User: The target is a sulfurtransferase from Gammaproteobacteria.

Target sequence: MTEPISEQMSEPKSESMLPALTEEGFLEDASDWNPGVAEALAKRESITLTPAHWELIELLRQYYDTYDSSPAMRALVKFCRLRLGDDKGRSIYLLKLFPGSPAKIASKIAGLPKPANCL

Starting binder sequence: SSLAERLLDEYDDTGYIKYLRMGIRQAKREGDPEVRAMMKQVLRLAIENDPAAAEEAAEEALNQ

Structure prediction before any mutation:
């Protein structure tokens, strides 16, 4: 007697939907990234993504598309200043959005590799 | 913005950790423990992860 084929319903949304991560919580395959993955990664860091967060995430992904690397902290600050202006191109601004190590945490949430020098 | 925050901005521009050390002292004088804590984190990570910052810290120790 075979069990009836259960309907292939998705698990409840949100939980355990992440692609493979490294031990440090970075995506193993950058191509698995999407906005839902970004929100789940941010939740692991206790961050609720606001429009200001999304602005930086998209900027980081543009940086990576250009330079094939995740920016270190000061490079990120300077790129933010160039693209978003003086008021957003400041370490204090980035620290408020991504406390601790902004370049590392923002890169993680953006689905990018860990910056080489982690500030 | 406060003077401590402007010293953090100067570190952003120059990469010289002396501005972080000045800003940490200044944030204490200003009674801003949140800014002070943020600047201490930046300083620690800079020395640990930026060869130029580590070299500056070593040079400062030799002048004491």
């Amino acid at each position: 007697m075979t069990e009836p084929i259960s309907e292939q319903m998705s698990e409840p949304k949100s939980e355990s939907m992440l692609p493979a991560l490294t031990e440090e919580g970075f995506l193993e395959d950058a191509s698995d990234w999407n906005p839902g993955v970004a929100e789940a990664l941010a939740k692991r860091e206790s961050i609720t993504l606001t429009p200001a967060h999304w602005e930086l995430i998209e900027l980081l992904r543009q940086y990576y598309d250009t330079y094939d690397s995740s920016p270190a902290m000061r490079a990120l600050v300077k790129f933010c200043r160039l693209r978003l202006g003086d008021d957003k191109g400041r370490s204090i601004y980035l620290l408020k959005l991504f406390p601790g190590s902004p370049a590392k945490i923002a890169s993680k949430i953006a689905g990018l590799p860990k910056p080489a020098n982690c500030l | 913005s406060s003077l401590a925050e402007r010293l953090l901005d100067e570190y952003d521009d120059t990469g010289y950790i002396k501005y972080l050390r000045m800003g940490i002292r200044q944030a204490k004088r200003e009674g801003d423990p949140e800014v002070r804590a943020m600047m201490k984190q930046v300083l620690r990570l800079a020395i640990e992860n930026d060869p130029a910052a580590a070299e500056e810290a070593a040079e400062e120790a030799l002048n004491q």

All structures here are computed, so every effect on binding is a prediction rather than a measurement.

Is the binder swap V42Q neutral as far as binding goes?

Advisor: No, it's predicted to be very detrimental. V42 only grazes target L95, yet with glutamine the binder has no reliable placement. So slight a contact doesn't explain the loss.

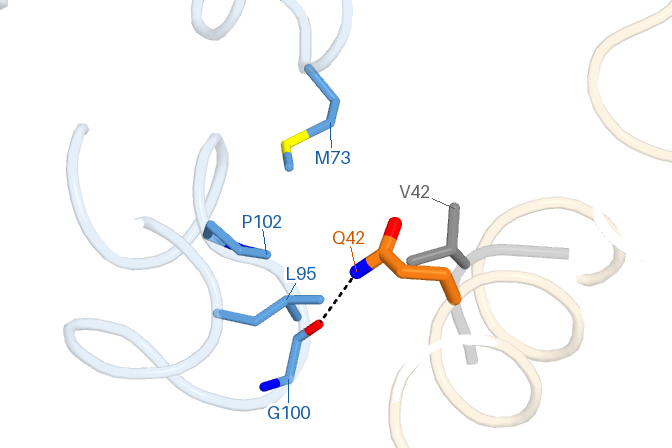
V42Q near target M73, L95 and P102, with the old side chain gray, the new one orange and target residues blue. Each close-up shows one of several predicted models, with close polar atoms joined by dashes; only those that persist from model to model count as bonds in the text.

User: Tell me what D12Q does to affinity.

Advisor: It sharply lowers predicted affinity. D12 hydrogen-bonds to the side chain and backbone of target S91, rests against V77 and bonds to R74 through its own backbone. The mutant has no convincing docking, suggesting that this network needs a short carboxylate.

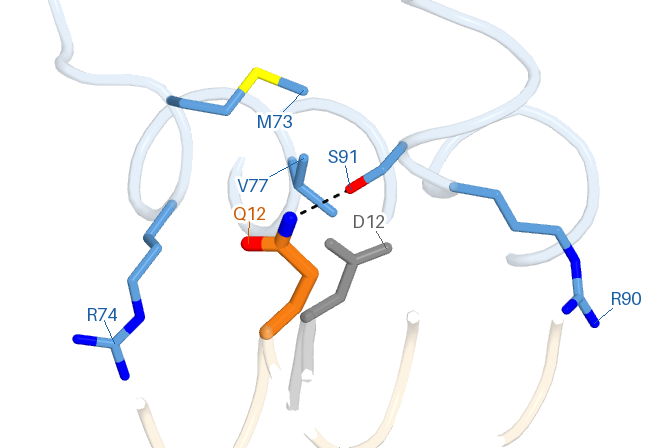
D12Q beside target R74, V77 and S91.

User: Does E5N weaken or strengthen the association?

Advisor: It greatly weakens the modeled association. E5 forms a salt bridge with target R90, which the shorter, uncharged asparagine cannot make, and the binder's position becomes uncertain.

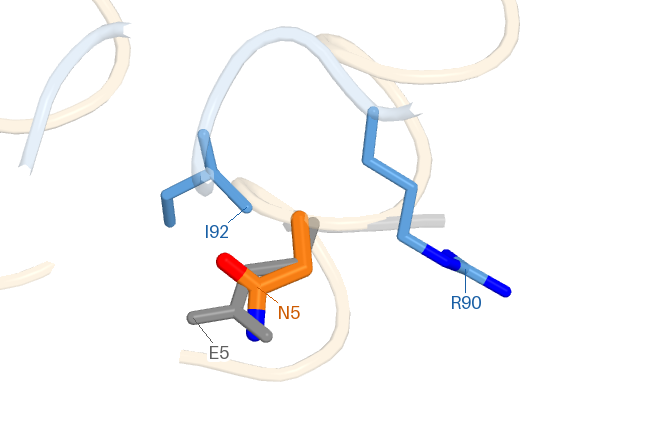
E5N with target R90 and I92.

User: Does V42Q+R44E compromise recognition of the target?

Advisor: Yes, predicted recognition suffers badly, with no dependable binding arrangement. Binder R44 has no lasting target contact, and V42Q alone already does comparable damage, so the effect of the charge reversal is unclear.

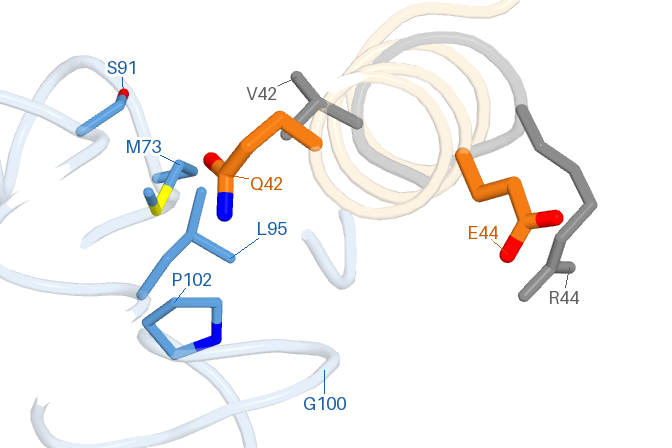
V42Q+R44E overlaid on the earlier pose, near target M73, S91 and L95.

User: Say whether E10R hurts or helps binding.

Advisor: It helps predicted binding, and this mutant replaces the start as the working design. Neither side chain steadily touches the target, so contacts don't explain the gain. Arginine might ease repulsion within an acidic stretch of the binder's first helix.

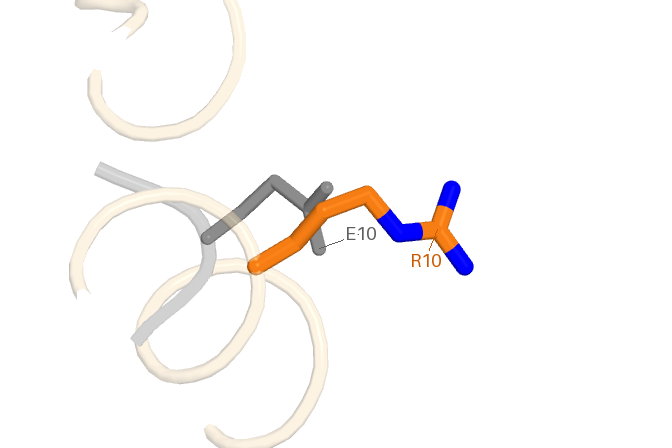
E10R, with no target residue close enough to draw.

User: With R10 in place, is V42Q a neutral change?

Advisor: No, it's expected to be strongly detrimental. Here V42, on the binder's third helix, sits against target S91, and glutamine leaves no trustworthy fit. A longer, polar side chain may not suit this arrangement.

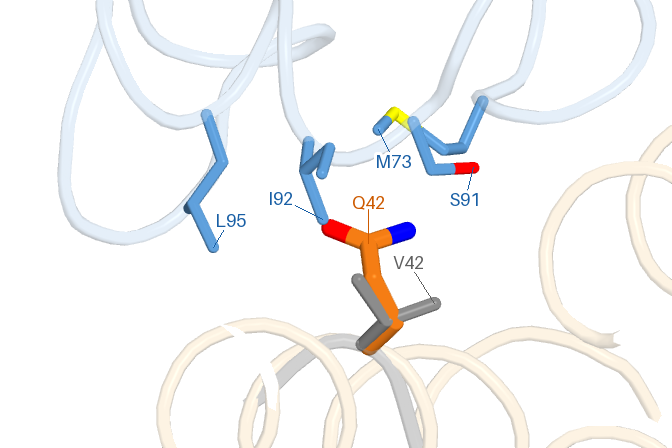
V42Q overlaid on the earlier pose, near target S91, I92 and L95.

User: What does D13T+Q41M do to affinity?

Advisor: Predicted affinity falls steeply. D13 makes a salt bridge with target R81 and a backbone hydrogen bond to R74, while threonine merely brushes both. Binder position 41 meets target L95 either way. The lost charge pair is a plausible cause, though neither swap is isolated.

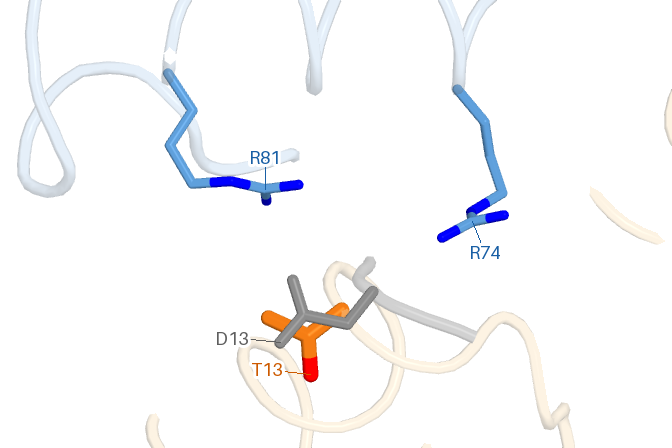
D13T beside target R74 and R81.

User: Does G15E+M38L weaken or strengthen the association?

Advisor: It weakens the predicted association. E15, in a binder loop, adds salt bridges to target R74 and K78 where glycine hardly made contact. Binder D12 also pairs with R74, and binder E48 reaches target L119. However, L38 keeps methionine's contacts with target I92 and L95 but not K96, D12 leaves target V77, and D13 loses its backbone bond to R74. Extra salt bridges apparently don't guarantee a better fit.

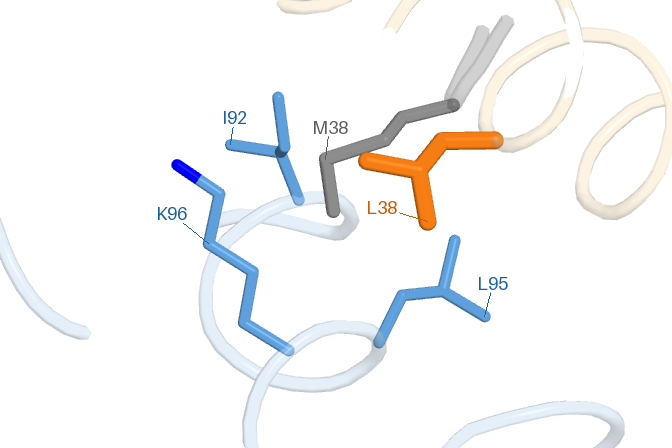
M38L with target I92, L95 and K96.

User: Does V42H compromise recognition?

Advisor: Yes, severely, according to the prediction. Valine's contact with target S91 gives way to an unresolved complex. Like glutamine, histidine may be too large or polar for this spot as the binder currently sits.

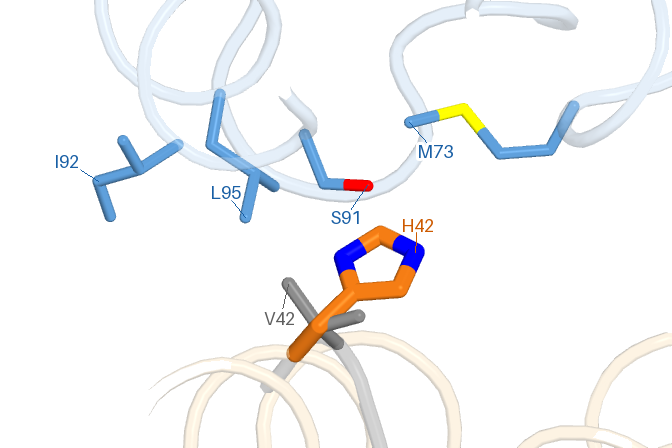
V42H near target M73, S91, I92 and L95.

User: Say whether M38F+L62A hurts or helps.

Advisor: It helps predicted binding greatly, and both swaps join E10R in the working design. M38 lies against target I92, L95 and K96, whereas F38 nestles among M73, S91, L95, P102 and L119 as the binder shifts. Binder E5 gains contact with target I92 and a salt bridge to K96, and binder L8 gains target S91. The binder-to-target contacts D13–R74, Q41–L95 and V42–S91 are lost.

The aromatic ring probably suits this largely hydrophobic patch. Position 62, on the fourth helix, makes no steady contact before or after, but L62A could still contribute.

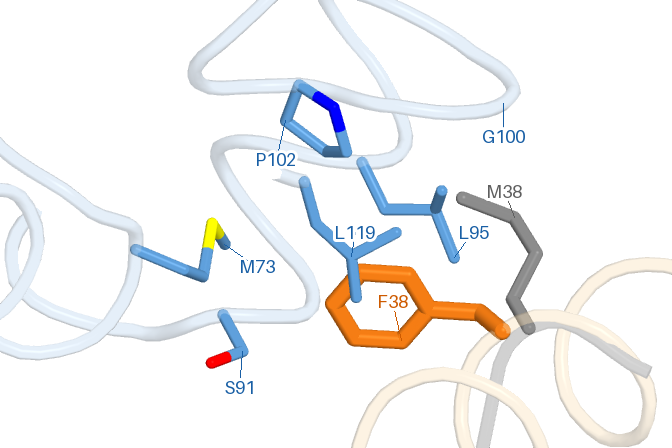
M38F among target M73, L95, P102 and L119, with the old binder overlaid on the new pose.

User: Is L8Q neutral for binding?

Advisor: No, it's computed to be highly detrimental. Glutamine still touches target S91 and I92, and binder F38 picks up I92, but binder Y11 loses its backbone hydrogen bond to target R74. A polar amide is probably a poor substitute for leucine against isoleucine.

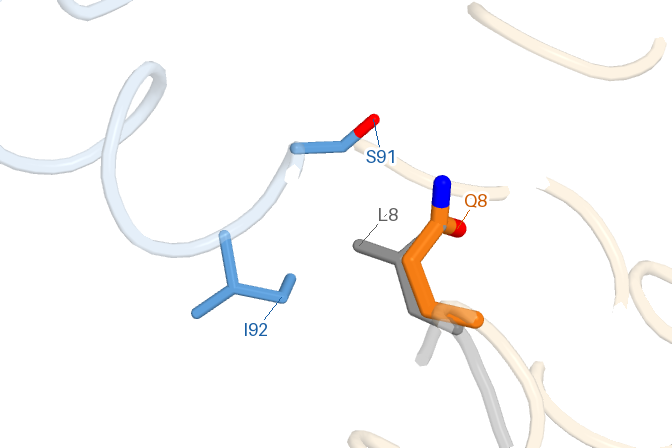
L8Q against target S91 and I92.

User: Tell me what Q41T does to affinity.

Advisor: It lowers expected affinity substantially. Q41 leans on target L119, while threonine only skims G100. The binder shifts, gaining the binder-to-target contacts E5–R90, D13–R74 and F38–I92, but F38 leaves target M73 and P102, and Y11 loses its bond to R74. The longer glutamine may help keep the ring seated.

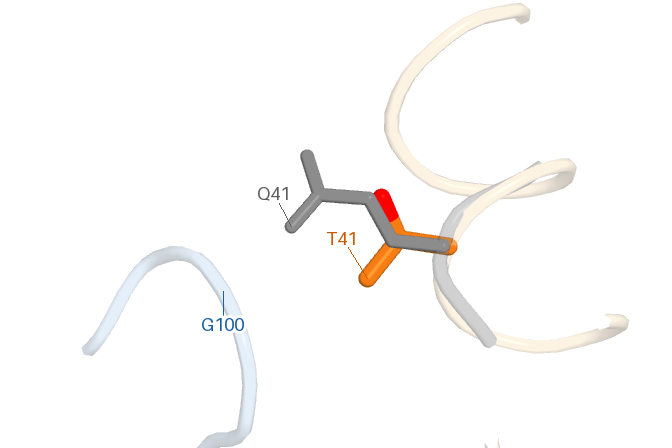
Q41T near target G100, with the old binder overlaid on the new pose.

User: On this working design, does V42Q weaken or strengthen the association?

Advisor: It strengthens the modeled association and is carried forward. V42 now touches target L119, whereas Q42 lies against M73, and binder F38 gives up L119. The shift that came with M38F+L62A may have made room for glutamine, which would explain why the same swap fared badly earlier.

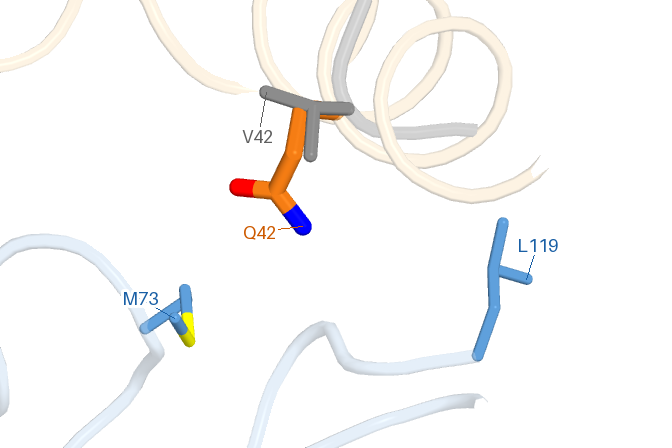
V42Q with target M73 and L119.

User: Does E5D compromise recognition?

Advisor: Yes, predicted recognition is far poorer. E5 rests on target I92 and pairs with K96, but the mutant has no reliable placement. Aspartate keeps the charge and, like asparagine, is one carbon shorter, so reach appears to matter.

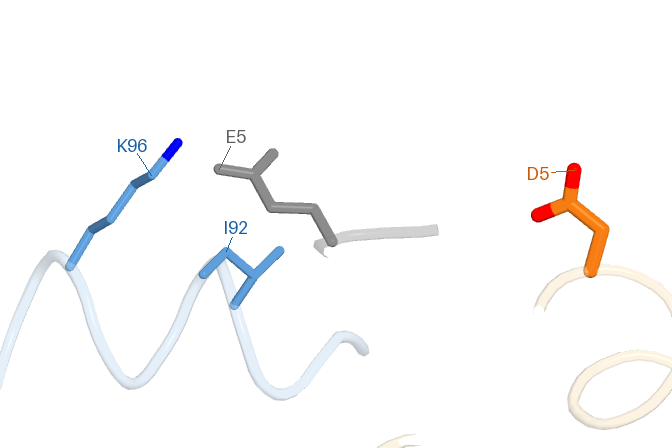
E5D overlaid on the earlier pose, beside target I92 and K96.

User: Does D12E+E34D hurt or help binding?

Advisor: It hurts predicted binding badly. E12 retains the hydrogen bonds to target S91 and touches R90, but loses V77, and binder positions 11 and 12 both lose their backbone bonds to target R74. Binder E34 only brushes target L95, P99 and G100, and D34 just L95. The added length at position 12 is the likelier cause, though the swaps aren't separated.

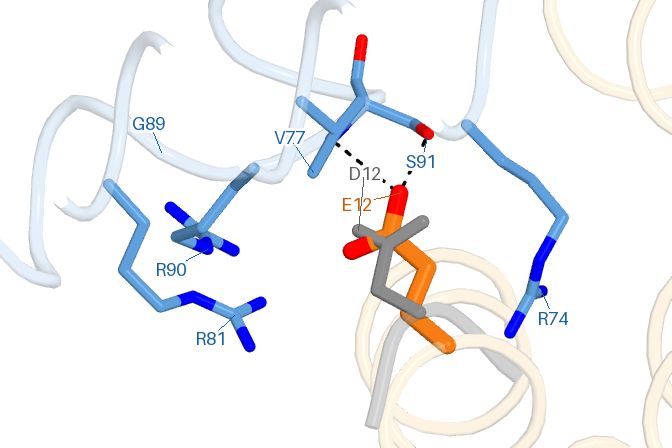
D12E among target R74, V77, R90 and S91.

User: Is D12R a neutral change?

Advisor: No, it's predicted to be very harmful. D12 engages target R74, V77 and S91, while arginine yields no credible complex. A long, positive side chain probably fits poorly in a site flanked by target arginines.

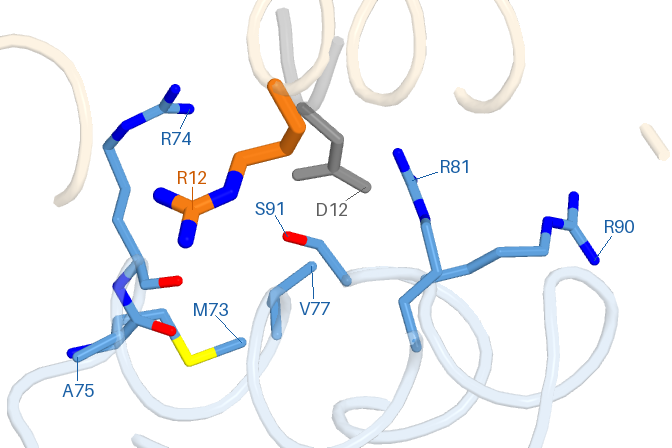
D12R overlaid on the earlier pose, near target R74, R81, R90 and S91.

User: What does D9Y do to affinity?

Advisor: Computed affinity drops sharply. D9 forms a salt bridge with target R90, whereas tyrosine finds no stable partner and the binder shifts. That charge pair likely helps position the first helix.

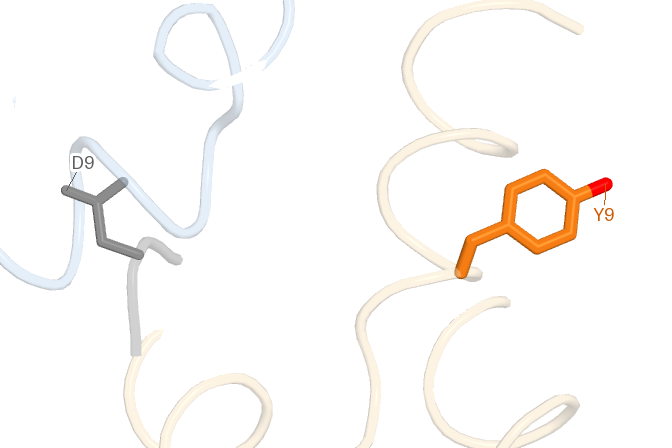
D9Y, with the old binder overlaid on the new pose and no target residue close enough to draw.

User: Which design is best overall?

Advisor: The one carrying E10R+M38F+V42Q+L62A. It is predicted to bind far better than the start, and its interface is modeled with confidence.

Its sequence: SSLAERLLDRYDDTGYIKYLRMGIRQAKREGDPEVRAFMKQQLRLAIENDPAAAEEAAEEAANQ

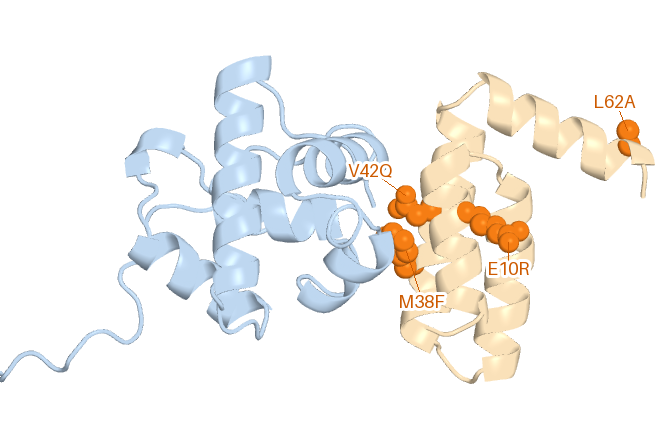
The whole final complex, with the target pale blue, the binder pale orange and side chains that differ from the start as orange spheres.

User: What does this target want from a binder?

Advisor: On the first helix, the predictions favor acids of particular lengths: E5 reaching target K96, D9 pairing with R90, D13 with R81, and a short D12 hydrogen-bonding to S91. Alongside them, hydrophobic L8 covers target I92 and Y11 holds target R74. Arginine is preferred to glutamate at binder position 10, despite making no steady contact.

On the third helix, they favor aromatic F38 among target M73, L95 and P102, with Q41 on target L119, and L45 and N49 along the target's N117 to L119 tail. Q42 against target M73 is favored only once M38F+L62A is present.

They disfavor removing or resizing those interface acids, making position 8 polar, or shortening position 41.